# Fitting an antibody to an HxlR-type helix-turn-helix protein

A surface that mixes hydrocarbon with charge poses a chemical problem: a binder must cover the nonpolar patches without stripping water from polar groups that it cannot pair. The target here, an HTH hxlR-type domain-containing protein, presented such a surface across helices, loops and strands.

Target sequence: MNQSDICPRFEKAVELLSKRWVALIVFQLLSSPQRFSEIEAALTNLSGRVLSERLKELEAAGIVKREVFAETPVRIEYSLTDMGRSLAPVFEEISKWSTEWITLES

The binder was an antibody Fv, with its heavy chain (HC) and light chain (LC) each numbered sequentially.

Starting sequences: VH: EVQLQQSGPELVKPGASVKISCKASGYSFTLSNMNWVKQSHGKNLEWIGLIYPITDYTRYNQKFKGKATLTVDKSSRTAYMELLSLTSEDSAVYYCARFSIISGGLAVWGAGTTVTVSS VL: DIQMTQTTSSLSASLGDRVTISCRASQDIRNYLHWYQQKPDGTVNLLIFYASRLNSGVPSRFSGSGSGTDYSLTISNLEQEDIATYFCQQTYSSSATFGGGTKLEIK

The predicted pose of the binder on its target:
């Protein structure tokens, strides 16, 4: 791997992870698989349209898995892939850093 | 070093209510959910529910809807559980436990709060 | 609710033994299964998460296995500090549930 390959991968990761709601959706799914309505209820300021767009983006990135269970009625669940769960320590470090250095009043 | 400090033991009469506390240290209080667990007679563990401090969203075990109410105070990093209309069946040890986004389970538990309901 | 059954409520073993504790779910929980140790003083430790992943700081003599509805916790080379009650927990459903616990004693 050369230096130029590292920069594009890092830029792509930051672009995805910085999108509004991505971290909170991942946090919701770290605790358990959830249906769309459960994620929506937990993230009360997030519209259903934006949630749908974020879940599609996260699924396309390989972070979230959408599963359809043939039940009556049909059950659709969202969960994290192994790639998605591997983001937990990344967000933990961001949280530690922001707690130390970021102020909300300036 | 993450720690959860729970309020002390409670001796209460039937029909009363009690509010117990769980103060978090070491981690950002708002990034993960806080869970509550009942242990009866030193053996059975029952999940009561959880609260997400960021949104105040709560989720309850159906058995405890109407019995328990979960709240948080973000400024003091404290989670609370209020138990209503106490009976002898509510006598138990109550734990708070923090979900760990790193481990995916309840990695940090408080020491427990003993609630004793007697006349 | 998903019921979690630990059929063995109490177990006696000798130091150095290999012990296996079983946990069965009433339906498929897709490896959303965690193991906890409660010491006699009431202290609770997370041992295993997601069926088989070892939590940080937990000795490697602890391991988890299983899938679907059937899961196991194995303790190899049993030590005195392993005297405790062991609980499984599922988090697949929105209402998490615990097994009834298995108390481990040293003969």
């Amino acid at each position: 791997m050369n230096q130029s390959d590292i920069c594009p991968r890092f830029e792509k990761a930051v672009e995805l992870l910085s999108k509004r709601w991505v971290a909170l959706i991942v946090f919701q799914l770290l605790s358990s698989p959830q249906r769309f309505s459960e994620i929506e209820a937990a993230l009360t300021n997030l519209s259903g349209r934006v949630l749908s767009e974020r879940l599609k983006e996260l699924e396309a990135a390989g972070i979230v898995k959408r599963e359809v269970f043939a039940e009556t009625p049909v059950r659709i669940e969202y969960s994290l892939t192994d790639m998605g769960r591997s983001l937990a320590p990344v967000f933990e470090e961001i949280s530690k850093w922001s707690t130390e250095w970021i102020t909300l009043e300036s | 070093e993450v720690q959860l400090q729970q309020s002390g033991p409670e001796l209460v009469k039937p029909g009363a209510s009690v509010k117990i506390s769980c103060k978090a240290s070491g981690y950002s209080f708002t990034l993960s959910n806080m869970n509550w667990v009942k242990q009866s007679h030193g053996k059975n563990l029952e999940w009561i529910g959880l609260i997400y401090p960021i949104t105040d969203y709560t989720r309850y075990n159906q058995k405890f809807k109407g019995k328990a109410t979960l709240t948080v105070d973000k400024s003091s990093r404290t989670a609370y559980m209020e138990l209503l209309s106490l009976t002898s069946e509510d006598s138990a040890v109550y734990y708070c436990a923090r979900f760990s986004i790193i481990s995916g389970g309840l990695a940090v538990w408080g020491a427990g709060t003993t609630v004793t309901v007697s006349s | 609710d998903i019921q979690m059954t630990q059929t063995t409520s109490s177990l006696s073993a000798s130091l150095g033994d290999r012990v296996t504790i079983s946990c069965r779910a009433s339906q498929d929980i897709r490896n959303y299964l965690h193991w906890y140790q409660q010491k006699p003083d009431g202290t609770v430790n997370l041992l295993i998460f997601y069926a088989s992943r070892l939590n940080s700081g937990v000795p490697s003599r602890f391991s988890g296995s299983g899938s679907g509805t059937d899961y196991s916790l194995t303790i190899s080379n049993l030590e005195q500090e392993d005297i405790a009650t062991y609980f499984c927990q599922q988090t697949y459903s929105s209402s998490a549930t615990f097994g009834g616990g298995t108390k481990l004693e040293i003969k």

All structures and binding changes were predicted by computation, and none was confirmed by measurement. Each mutant was compared with the parent sequence, the best design up to that point.

## 1. HC I102L and LC Y32V

HC I102, in CDR-H3, lay against target E92, and LC Y32 against target P33. Together, the mutations left predicted binding essentially as it was, and neither was kept. The leucine reached target A88, P89 and E92, while the valine met target S32 and P33. Broader contact alone evidently brought no advantage.

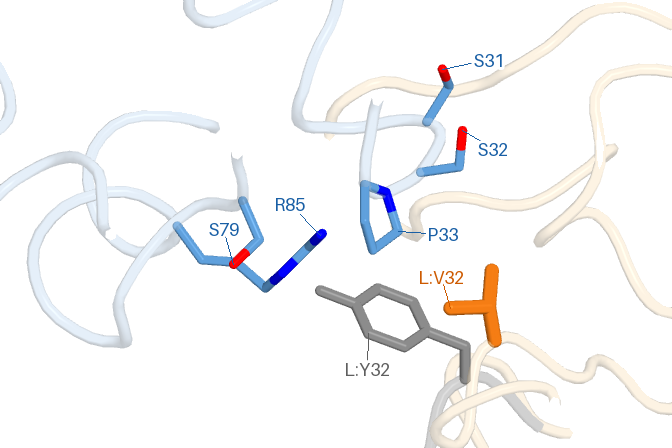
LC Y32V near target S32 and P33, with the old side chain gray, the new one orange and target residues blue. Here and below, any dashes link polar atoms that lie close in one sampled model; the text counts only contacts that most of the models share.

## 2. HC I102T

HC I102 offered only hydrocarbon to the helical target residue E92. Threonine was predicted to stabilize the complex, and this mutant became the parent sequence. HC T102 touched target A88 and hydrogen-bonded to E92. Threonine branches as isoleucine does, but its hydroxyl probably made it a better neighbor for a carboxylate.

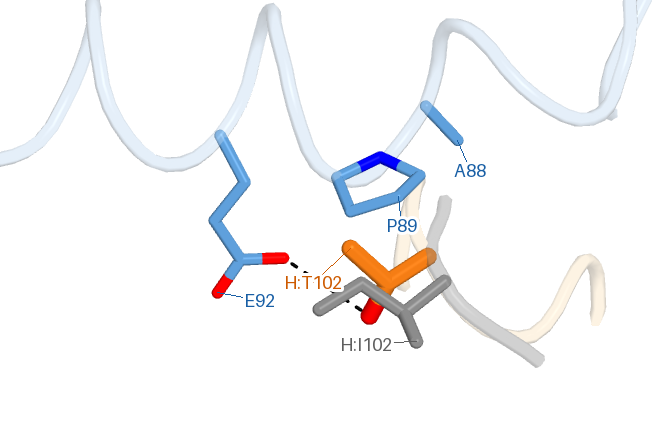
HC I102T beside target A88, P89 and E92.

## 3. HC N33I

HC N33, in CDR-H1, only grazed target S31. The computed effect of isoleucine on binding was favorable, and it was carried forward. It lightly touched target F27, L30 and S31. Elsewhere, HC Y52 gained a hydrogen bond to the target Q28 backbone and HC R59 bonded to target S31 and S32, while contacts with target A41, A42 and A88 were lost. The benefit may therefore have come from resettling neighboring residues.

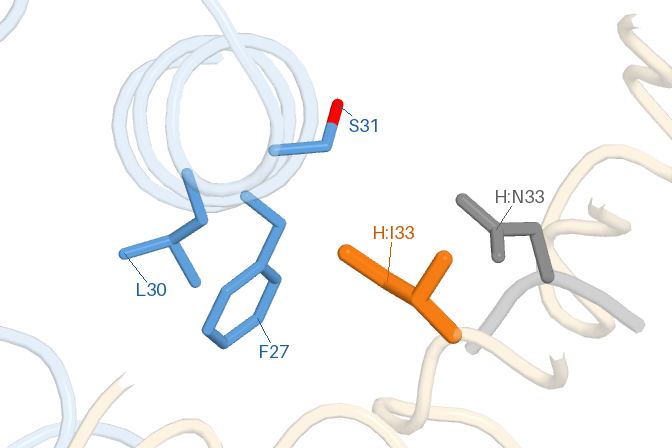
HC N33I near target F27, L30 and S31.

## 4. LC Y32F

LC Y32 rested on P33 in a target loop. With phenylalanine, predicted binding came out about equal to that of the parent sequence, which was retained. The ring still met the proline, suggesting that the tyrosine hydroxyl contributed little.

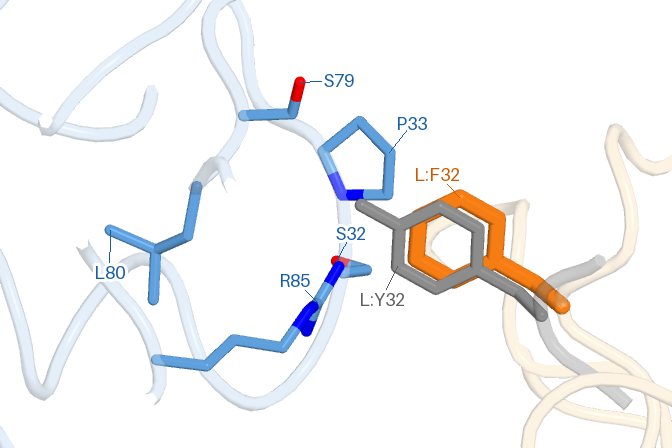
LC Y32F near target S32 and P33.

## 5. HC S28I

HC S28, in CDR-H1, made only glancing contact with target E92. Isoleucine left modelled binding about as it was and was not adopted. It did settle against E92, but added hydrocarbon beside a charged group apparently earned little.

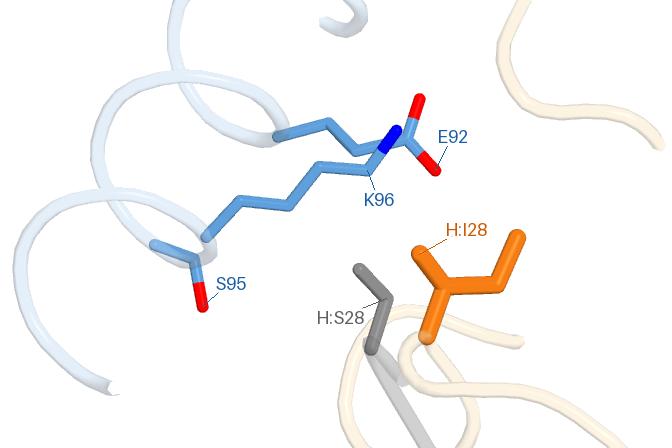
HC S28I near target E92, S95 and K96.

## 6. HC S28K

The same serine at the edge of target E92 was changed to lysine. This was predicted to destabilize the complex severely, and serine stayed. No reliable binding arrangement emerged, so contacts could not explain the result. Lysine might have paired with E92, but nearby target K96 may have repelled it.

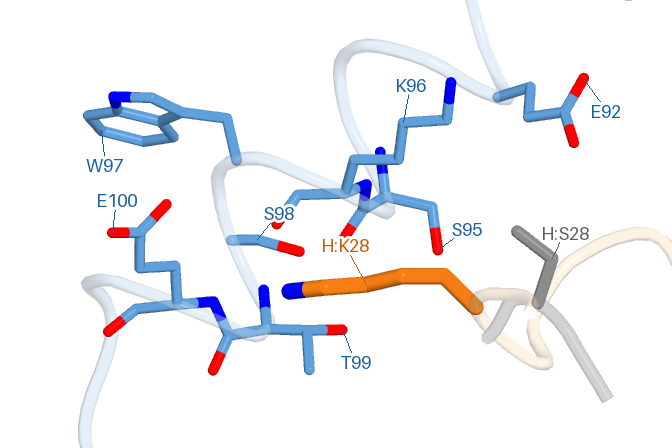
HC S28K laid onto the earlier design's pose, near target E92, S95 and K96.

## 7. HC I54F

HC I54, in CDR-H2, leaned on the helical target residue L24. Phenylalanine had no clear effect on computed binding, so the parent sequence stood. The ring kept the same partner, suggesting that either hydrophobic shape could cover this leucine.

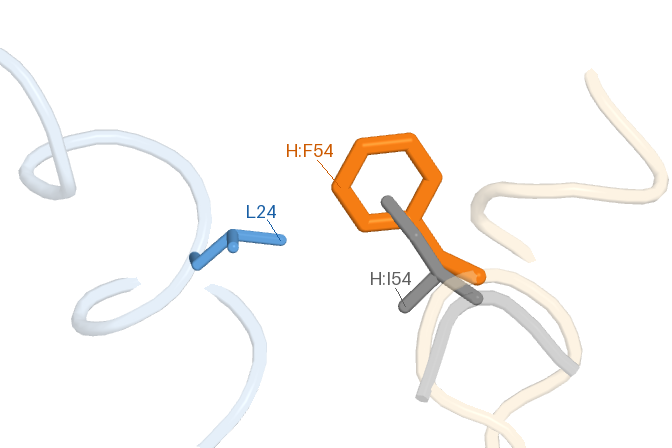
HC I54F beside target L24.

## 8. HC R59Y and LC Y32V

HC R59 hydrogen-bonded to target S31 and S32, and LC Y32 covered target P33. With both mutations, predicted binding came out weaker, and the pair was discarded. Neither new residue held a steady contact, although HC T55 reached target L24 and LC S94 bonded to target E38. Since LC Y32V had been tolerated in mutant 1, losing the arginine's bonds was the likelier cause, though it was not tested alone.

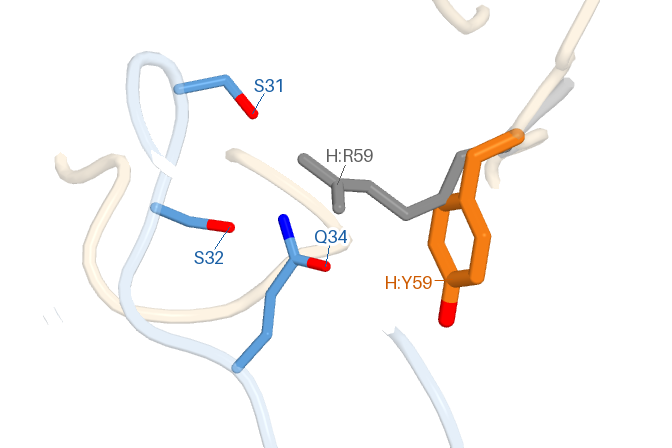
HC R59Y near target S31, S32 and Q34.

## 9. HC F99G and LC Y50D

HC F99, in CDR-H3, contacted target L30, and LC Y50 lay along target R85. The pair greatly weakened predicted binding and was dropped. The complex could not be modelled with confidence. Removing both rings probably sacrificed packing that a possible aspartate–arginine attraction could not replace, but the two effects were inseparable.

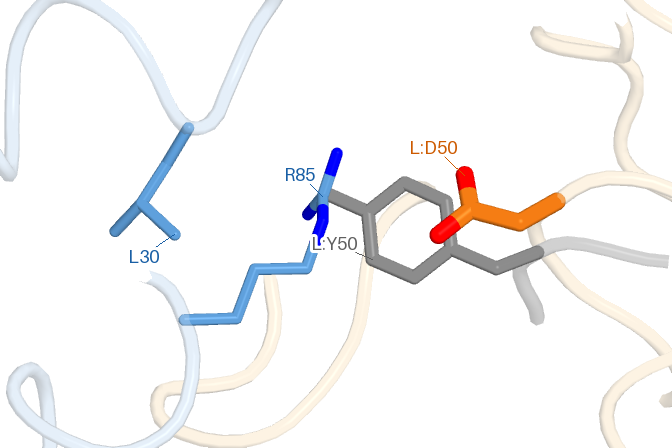
LC Y50D near target L30 and R85.

## 10. HC F99E

Here the HC F99 ring on target L30 gave way to glutamate. The mutation was predicted to destabilize the complex greatly and was rejected. No dependable structure resulted, but burying a carboxylate against leucine would be expected to cost hydration with little return.

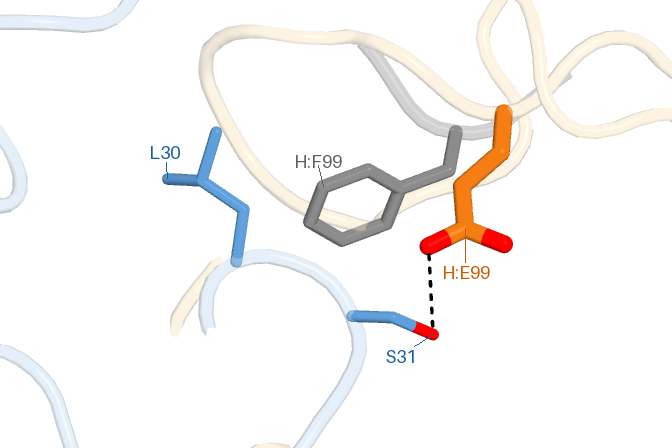
HC F99E near target L30 and S31.

## 11. HC F99V

Valine next replaced HC F99 opposite target L30. Its computed effect on binding was unfavorable, and phenylalanine remained. The valine made no lasting contact, and HC Y52 and R59 lost their bonds to target S31, although contacts with target A41 and A42 returned. Valine was nonpolar but probably too short.

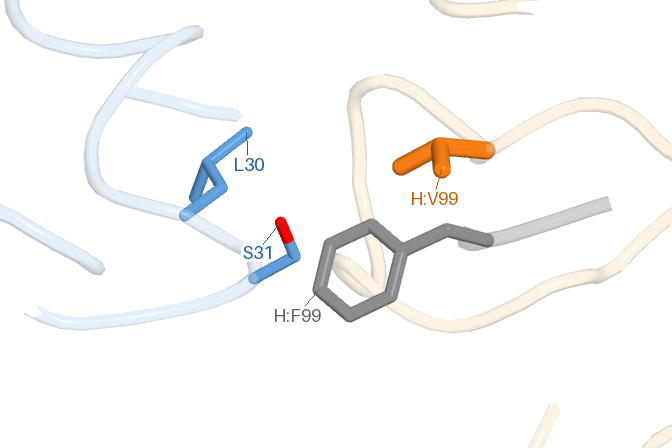
HC F99V near target L30 and S31.

## 12. HC I101H and LC R30K

HC I101 sat against target A88 and E92. LC R30 formed a salt bridge with target E67 and touched F69, close to the target's positively charged K65. With both mutations, predicted binding came out far weaker, and neither was kept. No trustworthy model showed why. Histidine may have been too polar for its surroundings, or lysine may have replaced arginine poorly.

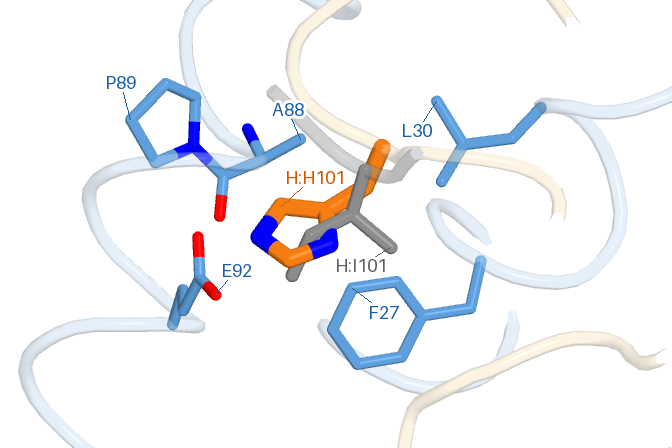
HC I101H laid onto the earlier design's pose, near target F27, L30, A88, P89 and E92.

## 13. HC Y52N

HC Y52, in CDR-H2, lay against target Q28 and hydrogen-bonded to both its backbone and target S31. Asparagine weakened modelled binding and was set aside. It still bonded to Q28, but the tyrosine's other interactions disappeared, as did the bond from HC R59 to target S31. Renewed contacts with target A41 and A42 apparently could not make up for the ring's surface and reach.

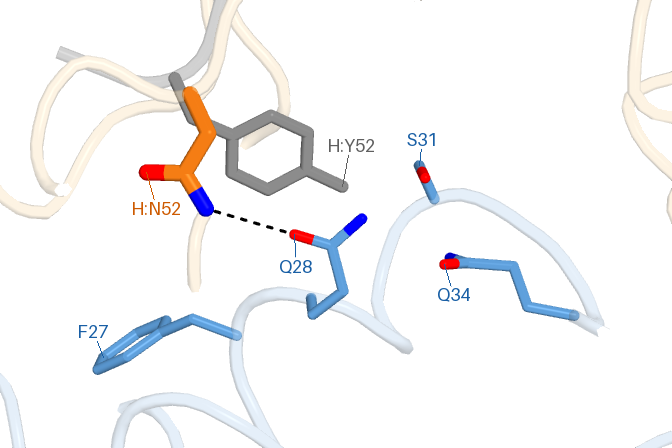
HC Y52N near target F27, Q28 and S31.

## 14. HC L31I and HC F99L

HC L31 touched target F27 and S95, while HC F99 covered target L30. The two mutations were predicted to stabilize the complex, and both entered the parent sequence. HC I31 met target F27 and E92, and HC L99 met target L30 and S31. HC I54 also reached target F27, and a like-charge approach between LC R53 and target R85 vanished. Leucine plausibly supplied the reach that valine lacked, but neither mutation could be credited alone.

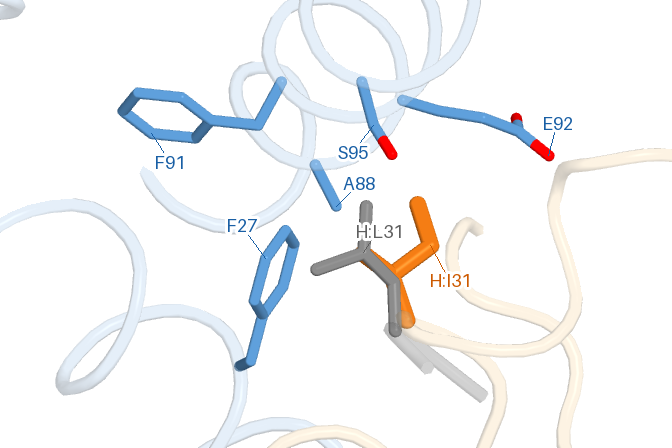
HC L31I near target F27, E92 and S95.

## 15. HC P53T and HC I101L

HC P53 had no persistent target contact, whereas HC I101 now touched target L30, A88, P89 and E92. The pair's computed effect on binding was favorable, and both were kept. HC T53 likewise held no steady contact. HC L101 retained all those partners except P89 and added a backbone hydrogen bond to target R85, while HC Y57 bonded to target E38. Leucine may have fitted better, or replacing proline may have relaxed CDR-H2.

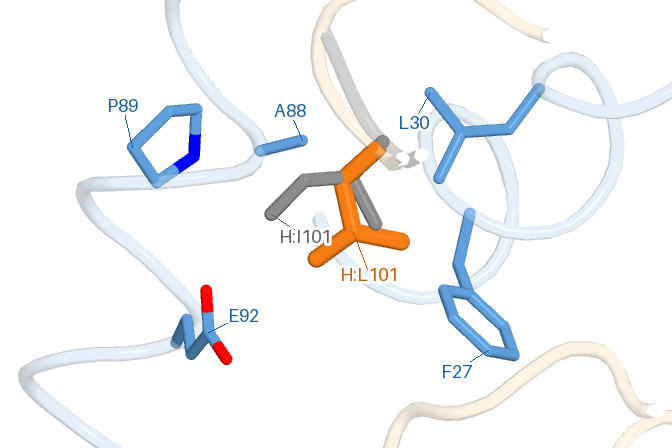
HC I101L near target F27, L30, A88 and E92.

## What the target asked of a binder

Mutant 15 was the best design overall, with a confidently modelled interface and predicted binding far stronger than at the start. It carried HC L31I, N33I, P53T, F99L, I101L and I102T, with the LC unchanged.

Final sequences: VH: EVQLQQSGPELVKPGASVKISCKASGYSFTISIMNWVKQSHGKNLEWIGLIYTITDYTRYNQKFKGKATLTVDKSSRTAYMELLSLTSEDSAVYYCARLSLTSGGLAVWGAGTTVTVSS VL: DIQMTQTTSSLSASLGDRVTISCRASQDIRNYLHWYQQKPDGTVNLLIFYASRLNSGVPSRFSGSGSGTDYSLTISNLEQEDIATYFCQQTYSSSATFGGGTKLEIK

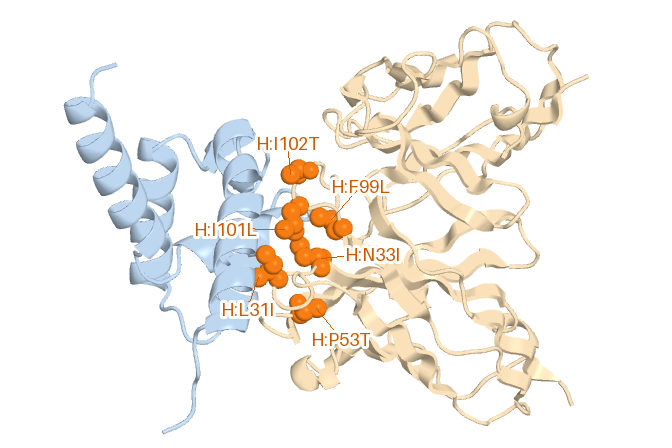
The final complex, with the target pale blue, the binder pale orange and side chains that differ from the start shown as orange spheres.

The predictions favored a nonpolar center, with isoleucine or leucine at HC 31, 33, 99 and 101 covering the region around target F27, L30 and A88. Around it they favored hydrogen-bonding side chains: HC Y52 for target Q28 and S31, and HC R59 for target S31, S32 and E38. Small, polar threonine suited HC 102, although in the final model it rested on target P89, and HC S28 and R98 supplied the polar partners for target E92.

The LC held the flank, with R30 paired to target E67, R53 to target D82, and Y92 to target R75 and E77, though none of these was tested singly. HC 54 and LC 32 accepted phenylalanine without predicted gain.

The predictions argued against a short or acidic residue at HC 99, lysine at HC 28, and trading the HC Y52 ring for a small amide. Less certainly, because the mutations came in pairs, they also disfavored histidine at HC 101, lysine at LC 30, aspartate at LC 50 and tyrosine at HC 59.